A nanobody against a putative quinol monooxygenase

The target was a putative quinol monooxygenase from Stackebrandtia: MVHVTVRARRDRRDEAIAALRRMQESTRRFDAGCLGYAFSVDLDDDCVFRCVETWRDIAALRAHLHADHMREPDAVLEETTTGPAAITVFDATAIDDWRAAVAADLSPIGRAPIPGTVWCRP

The starting nanobody, numbered sequentially like the target, was: QVQLQESGGGLVQAGGSLRLSCAASGRTDSIYIMGWFRQAPGTEREFVAAIQTLLLDTYYADSVKGRFTISIDKAKNTVYLQMNSLKPEDTAVYYCAASFSFRDFDKYNYWGQGTQVTVSS

Here is the predicted structure of the unmutated complex.
């Protein structure tokens, strides 16, 4: 799982949003190992955008980091944001039945997401 | 701003080892690539090794593969270059470099002042 935060320049916000949209569309289309990729705007600061990314495995994330379709939107974001993206990578496993796991000893560490599942599962 | 300070250079006999260090200070939380370059007199600066800090992937020039190892201590914001089986051809000024990019190994935003490595026969 990956968390990304970017801050658009106020005077270049629409250009930044357009680049983020292209990045989201191309990632969903061309990065086969992508299980979830969506940008959201911060409720308190409309120049702050966040992405929570879910990848099948580290190899899929590595392929995305080298993908040619990311070059153009990254170049636009370098000019339209106030600084570099904040990026954090997590090794995380979803808990499918978290209510049952909380009621018992919590033990399901290291489980991969089930293929074909949506990004967020209860 | 990021400042890079190299250390650990010196004179060593062929077949010997050295460990270079590069301490990063300033705005280091957005550094996603750190690398080592070298330049001998009368030559262009050449790539030696790099580490991508998100996945800890490492990259090496063919001339140093199997002899040099790059590593990072994120708690100290310090990258290391362990140089083993040194040859006279490894004699150069070694430069630390850092990038805000996470994918472009040709683009570095910051450079250190360099540390001399001399390998005698």
């Amino acid at each position: 799982m990956v968390h990304v935060t970017v801050r658009a320049r106020r005077d270049r916000r629409d250009e930044a949003i357009a680049a983020l949209r292209r990045m989201q569309e191309s990632t969903r289309r061309f990065d086969a190992g992508c299980l979830g990729y969506a940008f959201s705007v911060d409720l308190d600061d409309d120049c702050v955008f966040r992405c929570v990314e879910t990848w099948r495995d580290i190899a899929a994330l590595r392929a995305h980091l080298h993908a040619d379709h990311m070059r153009e939107p990254d170049a636009v974001l370098e000019e339209t944001t106030t600084g570099p993206a904040a990026i954090t990578v997590f090794d995380a496993t979803a808990i499918d039945d978290w209510r049952a796991a909380v009621a018992a000893d919590l033990s399901p560490i290291g489980r991969a997401p089930i293929p074909g599942t949506v990004w967020c599962r209860p | 701003q990021v400042q890079l300070q190299e250390s650990g250079g010196g004179l060593v006999q062929a077949g010997g080892s050295l460990r270079l260090s590069c301490a990063a200070s300033g705005r280091t939380d957005s550094i996603y690539i750190m690398g080592w370059f070298r330049q001998a007199p009368g030559t262009e600066r050449e790539f030696v090794a790099a580490i991508q800090t998100l996945l800890l992937d490492t990259y090496y020039a063919d001339s140093v593969k199997g002899r040099f190892t790059i590593s990072i201590d994120k708690a100290k914001n310090t990258v290391y270059l362990q140089m083993n089986s040194l040859k006279p051809e490894d004699t150069a000024v070694y430069y630390c470099a850092a990038s805000f990019s996470f994918r472009d190994f040709d683009k570095y935003n910051y450079w250190g002042q360099g540390t001399q490595v001399t390998v005698s026969s």

Every structure and binding effect here was predicted from computer models of the interface, and none was measured.

1. We begin with Lys107 to Asn, in the binder's CDR3. The lysine formed a salt bridge with the target's Glu78. The variant was predicted to bind more weakly than its parent, the best design so far. No reliable pose emerged, but a short, neutral side chain presumably could not replace that charge pair.

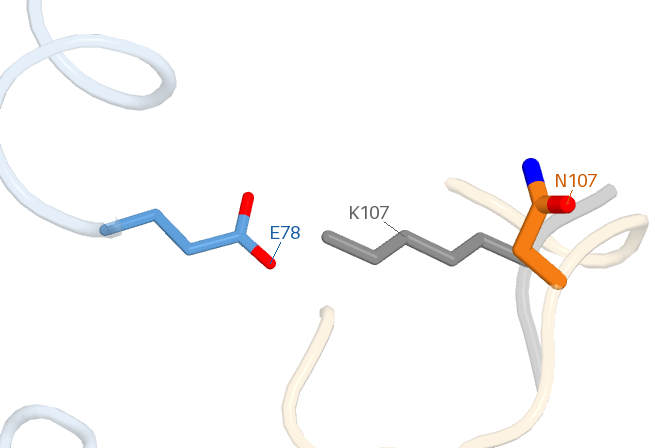
Lys107 to Asn beside the target's Glu78, with the old side chain gray, the new one orange and target residues blue. The close-ups each come from a single predicted structure, whose polar contacts are dashed; only those that persist from model to model count as bonds in the text.

2. Next came Arg103 to Tyr with Lys107 to Arg, both in CDR3. Arg103 touched the target's Leu65 and Met70, hydrogen-bonded to the Leu65 backbone and paired with Asp74, while Lys107 paired with Glu78. With both swaps in, predicted affinity rose, and this became the parent. Tyr103 lay against the target's His64, Leu65, Met70 and Asp74, and Arg107 bridged both Asp74 and Glu78. The two may have divided the work, a ring covering the greasy patch and one arginine serving both acids.

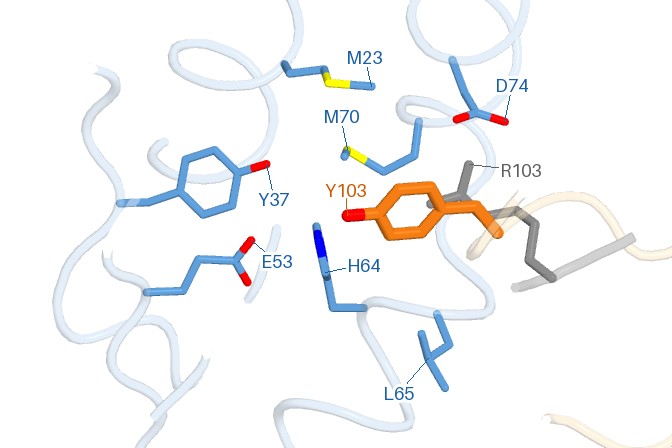
Arg103 to Tyr, with target residues including His64, Leu65, Met70 and Asp74.

3. Then came Phe100 to Trp in CDR3, where the phenylalanine rested on Pro84 in a target loop. The modelled complex was much looser than the parent's. It had no dependable pose, so perhaps the larger ring was hard to accommodate in this version of CDR3.

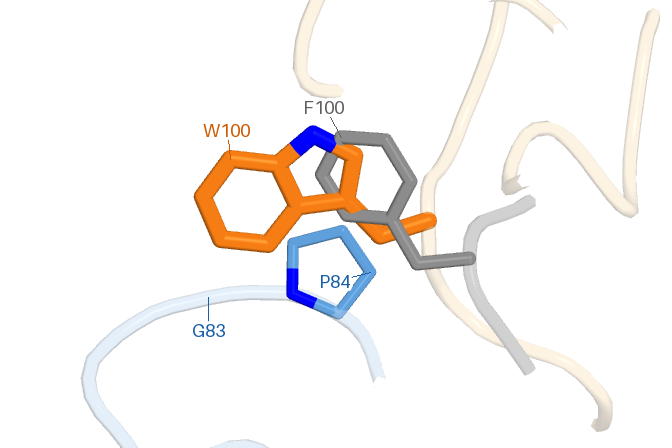
Phe100 to Trp near the target's Gly83 and Pro84.

4. This design combined Leu55 to Met and Tyr59 to Asn in CDR2 with Arg107 to Ser. Leu55 touched the target's Leu61, Leu65 and Val89, Tyr59 hydrogen-bonded to its His66, and Arg107 held the two acids. Against the parent, predicted binding was far weaker. No trustworthy pose was found. Losing the salt bridges was a plausible cause, though any of the three swaps could have contributed.

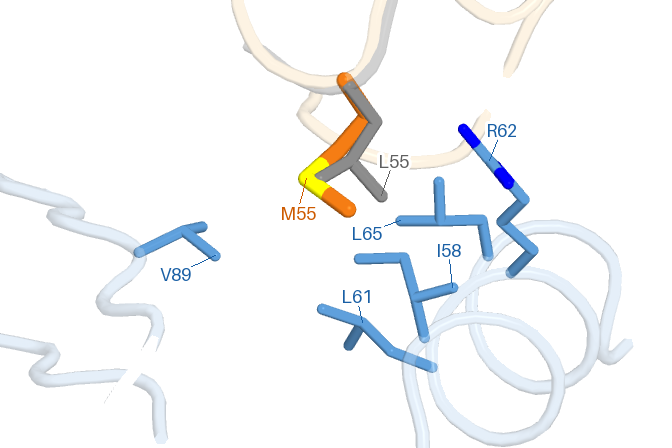
Leu55 to Met, laid onto the parent's pose, with the target's Ile58, Leu61, Arg62, Leu65 and Val89.

5. In CDR1 came Ser30 to Gly, at a serine that touched the target's Pro84. With glycine there, predicted affinity was about unchanged, and the parent stayed. Glycine only grazed the proline, suggesting that the serine's contact had been worth little.

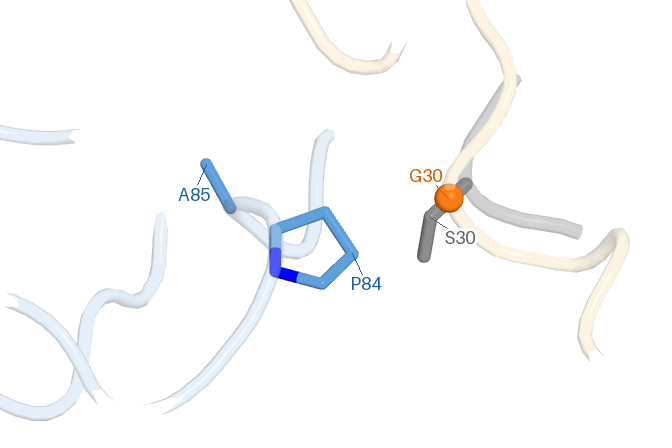
Ser30 to Gly beside the target's Pro84 and Ala85.

6. Back in CDR3 came Phe102 to Pro. The phenylalanine touched the target's helical Leu65 and Ile87 on a strand. The complex was predicted to be tighter, and this became the parent. Proline kept only the Ile87 contact, while the binder's Leu55 shifted from the target's Val89 toward Arg62. The contacts did not explain the gain, but proline restricts the backbone and may have steadied the loop.

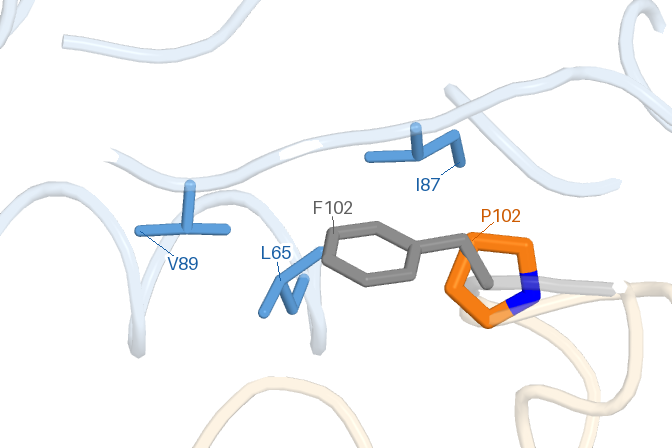
Phe102 to Pro with the target's Leu65, Ile87 and Val89.

7. Here Phe100 to Trp was paired with Asn109 to Lys, also in CDR3. Phe100 sat on the target's Pro84, and Asn109 hydrogen-bonded to its Glu78. Variant and parent were predicted to bind about equally, so the parent stayed. Trp100 spread across Glu78, Gly83 and Pro84, while Lys109 hardly reached Glu78. Either a gain had offset a loss, or neither swap mattered much.

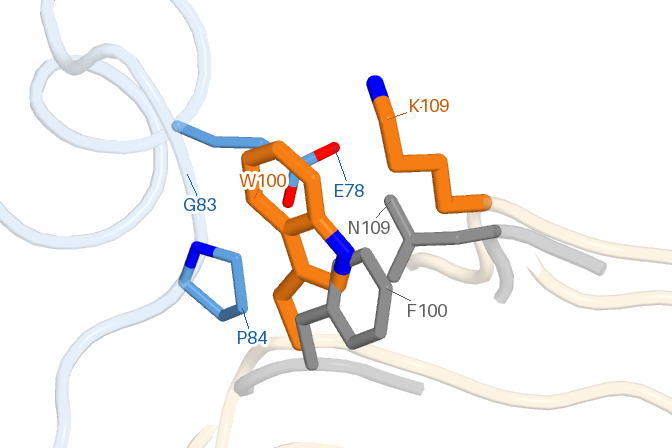
Phe100 to Trp and Asn109 to Lys with the target's Glu78, Gly83 and Pro84.

8. Now take Phe100 to Trp alone, again replacing the ring on the target's Pro84. Computed affinity stayed about level, and the swap was not kept. Tryptophan again reached Glu78 and Gly83 as well, to no evident benefit. Yet this same swap had been very costly in design 3, whose parent differed only in having Phe102. Pro102 apparently made the larger ring tolerable.

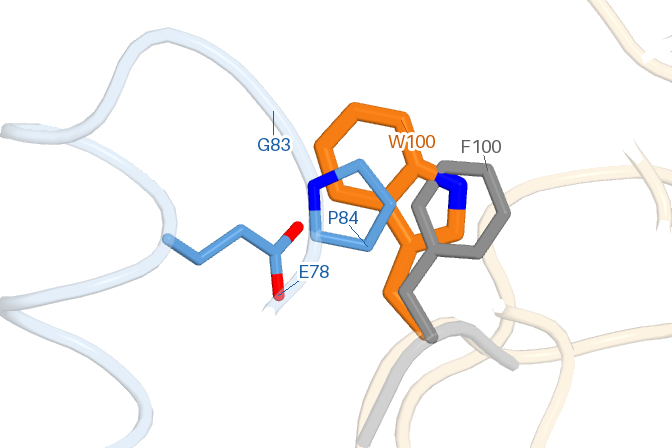
Phe100 to Trp against the target's Glu78, Gly83 and Pro84.

9. The other half of the pair, Asn109 to Lys, replaced the hydrogen-bond partner of the target's Glu78. The modelled complex was about as tight as the parent's, and the parent stayed. Lysine made only glancing contact and formed no salt bridge. With the binder's Arg107 already paired to that acid, another positive charge probably had little to add.

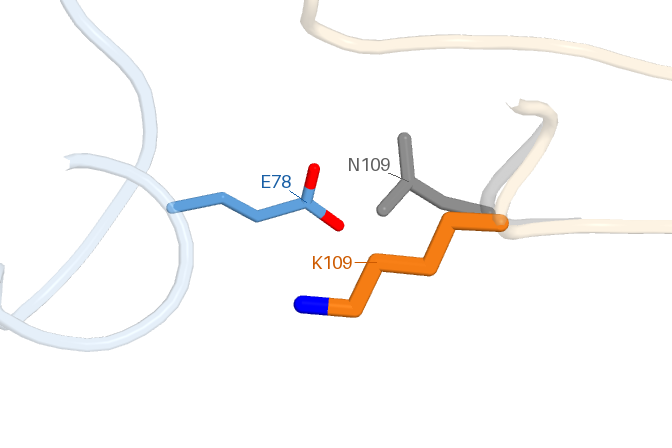
Asn109 to Lys near the target's Glu78.

10. This design brought together Ser30 to Gly, Tyr59 to Arg and Phe100 to Trp. Ser30 and Phe100 touched the target's Pro84, and Tyr59 leaned on and hydrogen-bonded to its His66. The variant was predicted to bind more tightly, and it became the parent. Arg59 kept a hydrogen bond to His66, and the binder's Asp57 gained one. Gly30 skimmed Pro84, and Trp100 covered Glu78, Gly83 and Pro84. Those two swaps had each been neutral earlier, which pointed toward Arg59, but it was never tried alone and the combination may have mattered.

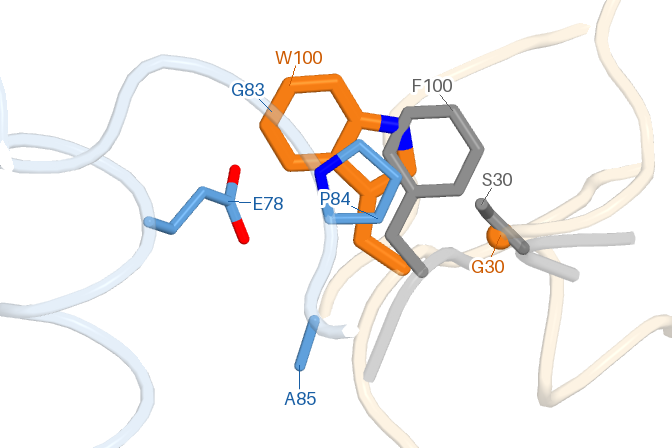
Phe100 to Trp and Ser30 to Gly with the target's Glu78, Gly83, Pro84 and Ala85.

11. Next was Gly30 to Leu, where the glycine scarcely met the target's Pro84. With leucine in place, predicted affinity fell. Leucine did touch both Pro84 and Ala86, so added contact was not enough. Since serine and glycine had fared alike, bulk here may have strained the fit of CDR1.

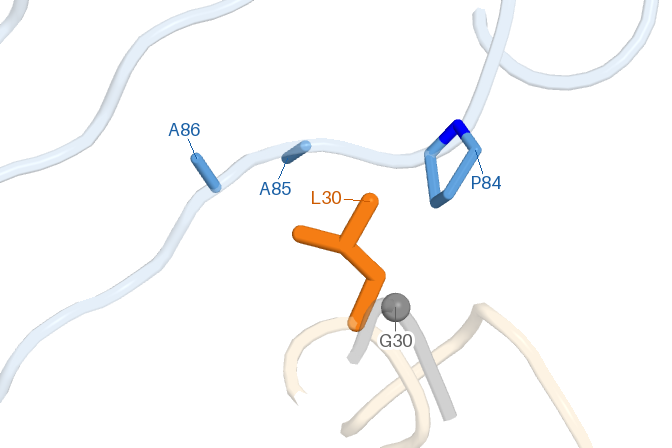
Gly30 to Leu with the target's Pro84, Ala85 and Ala86.

12. Three CDR3 swaps followed: Trp100 to Gly, Pro102 to Phe and Arg107 to Lys. Trp100 covered the target's Glu78, Gly83 and Pro84, Pro102 touched Ile87, and Arg107 bridged Asp74 and Glu78. The predicted complex was far looser than the parent's. The pose shifted, Gly100 all but lost Pro84, and Lys107 held only Glu78. Phe102 regained the target's Leu65, but the binder's Leu55 lost it. Removing a ring and a salt bridge together probably undermined the loop's grip.

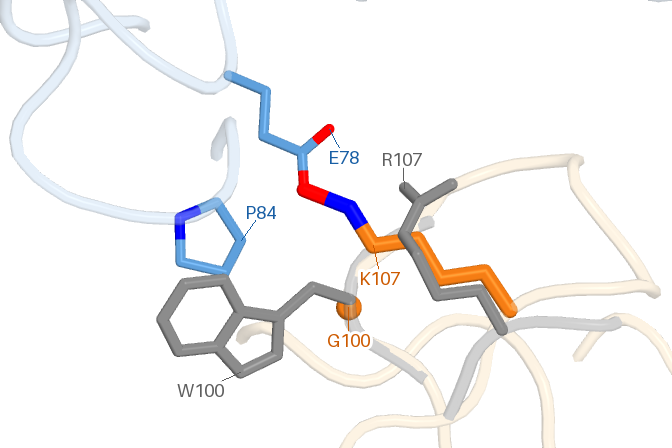
Arg107 to Lys and Trp100 to Gly, the old binder laid onto the new pose, with the target's Glu78 and Pro84.

13. Then came Leu55 to Pro with Arg107 to His. Leu55 nestled against the target's Ile58, Leu61, Arg62 and Leu65, and Arg107 paired with Asp74 and Glu78. This variant was predicted to bind far more weakly. It had no reliable pose, and either swap could have been responsible: proline might distort CDR2, and histidine is short and mostly uncharged.

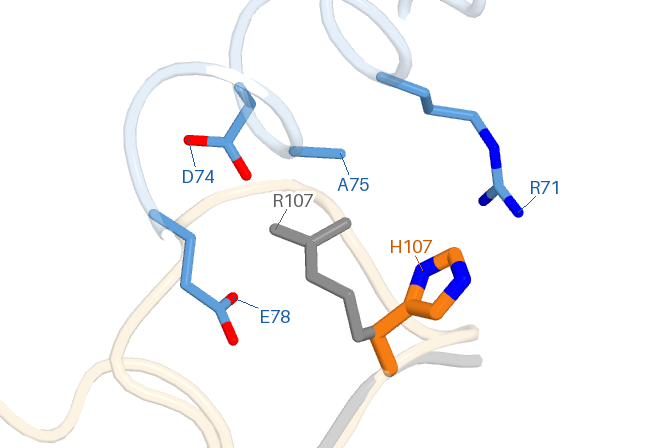
Arg107 to His, laid onto the parent's pose, with the target's Arg71, Asp74, Ala75 and Glu78.

14. Leu55 to Arg came on its own, at the leucine lying against that same stretch of target helix. Predicted affinity dropped sharply, and no convincing pose was found. A long, positive side chain probably suited neither the hydrophobic patch nor the target's neighboring Arg62.

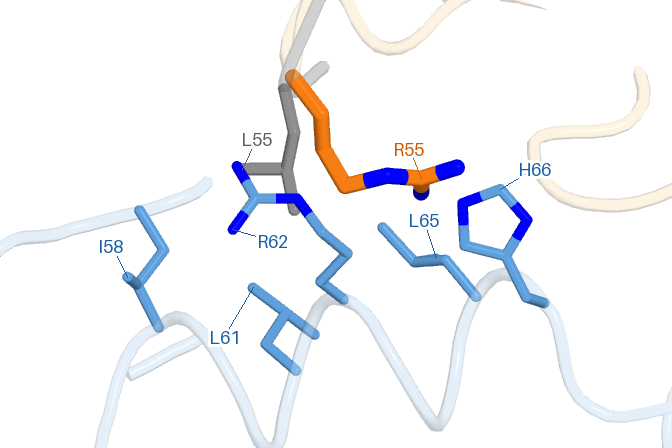
Leu55 to Arg, laid onto the parent's pose, with the target's Ile58, Leu61, Arg62, Leu65 and His66.

15. Leu55 to Asp put the opposite charge in place of that leucine. The modelled complex was looser than the parent's, though less so than with arginine. Asp55 touched the target's Arg62 and Leu65 and hydrogen-bonded to His66, but it lost Ile58 and Leu61, and the binder's Asp57 lost its salt bridge to Arg62. Polar contacts apparently repaid only part of the lost hydrophobic fit.

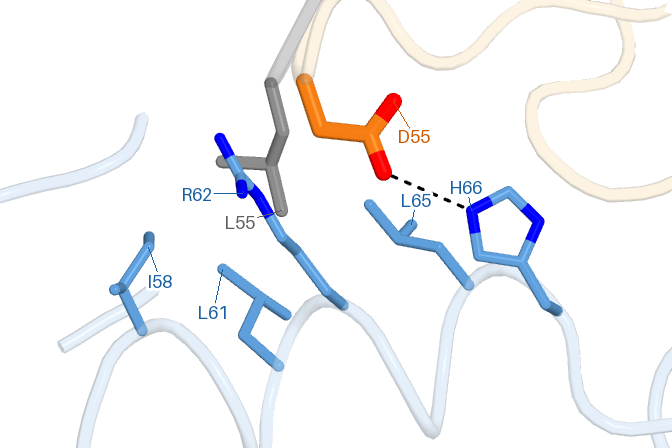
Leu55 to Asp with the target's Ile58, Leu61, Arg62, Leu65 and His66.

16. This design joined Leu54 to Gly in CDR2 with Tyr103 to Arg. Leu54 touched the target's Ile87, and Tyr103 lay on Leu65, Met70 and Asp74. Against the parent, predicted binding was far weaker. No dependable pose emerged. Both swaps removed hydrophobic surface, a likely cause, though their shares could not be separated.

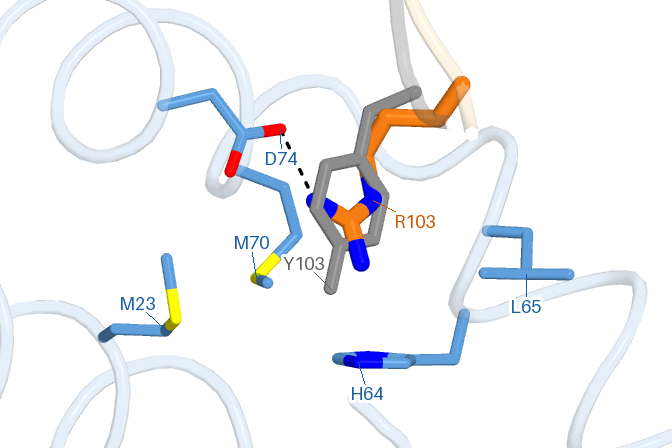
Tyr103 to Arg with the target's Met23, His64, Leu65, Met70 and Asp74.

The best overall was design 10, predicted to bind far better than the start. It carried Ser30 to Gly, Tyr59 to Arg, Phe100 to Trp, Phe102 to Pro, Arg103 to Tyr and Lys107 to Arg: QVQLQESGGGLVQAGGSLRLSCAASGRTDGIYIMGWFRQAPGTEREFVAAIQTLLLDTRYADSVKGRFTISIDKAKNTVYLQMNSLKPEDTAVYYCAASWSPYDFDRYNYWGQGTQVTVSS

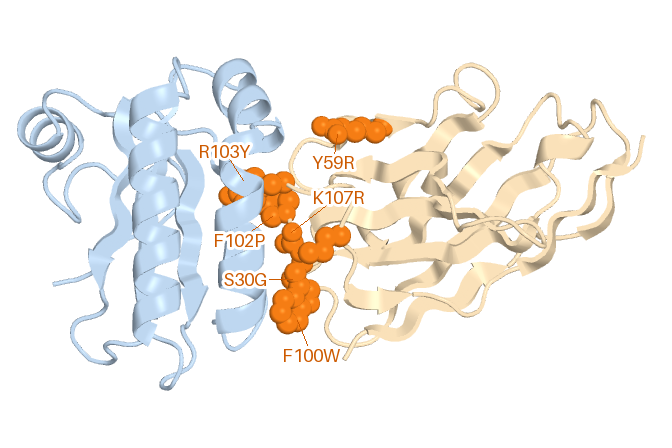
The final complex, with the target pale blue, the binder pale orange and side chains that differ from the start as orange spheres.

So what did this target want? The predictions favored a hydrophobic center: binder Leu55 on the target's Ile58, Leu61 and Leu65, Tyr103 on Leu65 and Met70, and Leu54 and Pro102 on Ile87. Over the target's Pro84 they favored an aromatic ring at binder position 100, with tryptophan tolerated only alongside Pro102, and a small residue at 30.

Around that center they favored matched polar partners, notably binder Arg107 spanning the target's Asp74 and Glu78, and Asp57 and Arg59 meeting its His66, with Asp57 also paired to Arg62. The binder's Tyr32 hydrogen-bonded to the backbone of the target's Ala85 and Ile87, and its Asp104 and Asp106 paired with Arg71, though these positions were never varied. The predictions argued against charge at binder position 55, bulk at 30 and a short, neutral residue at 107, and against assuming that more contact means a better design.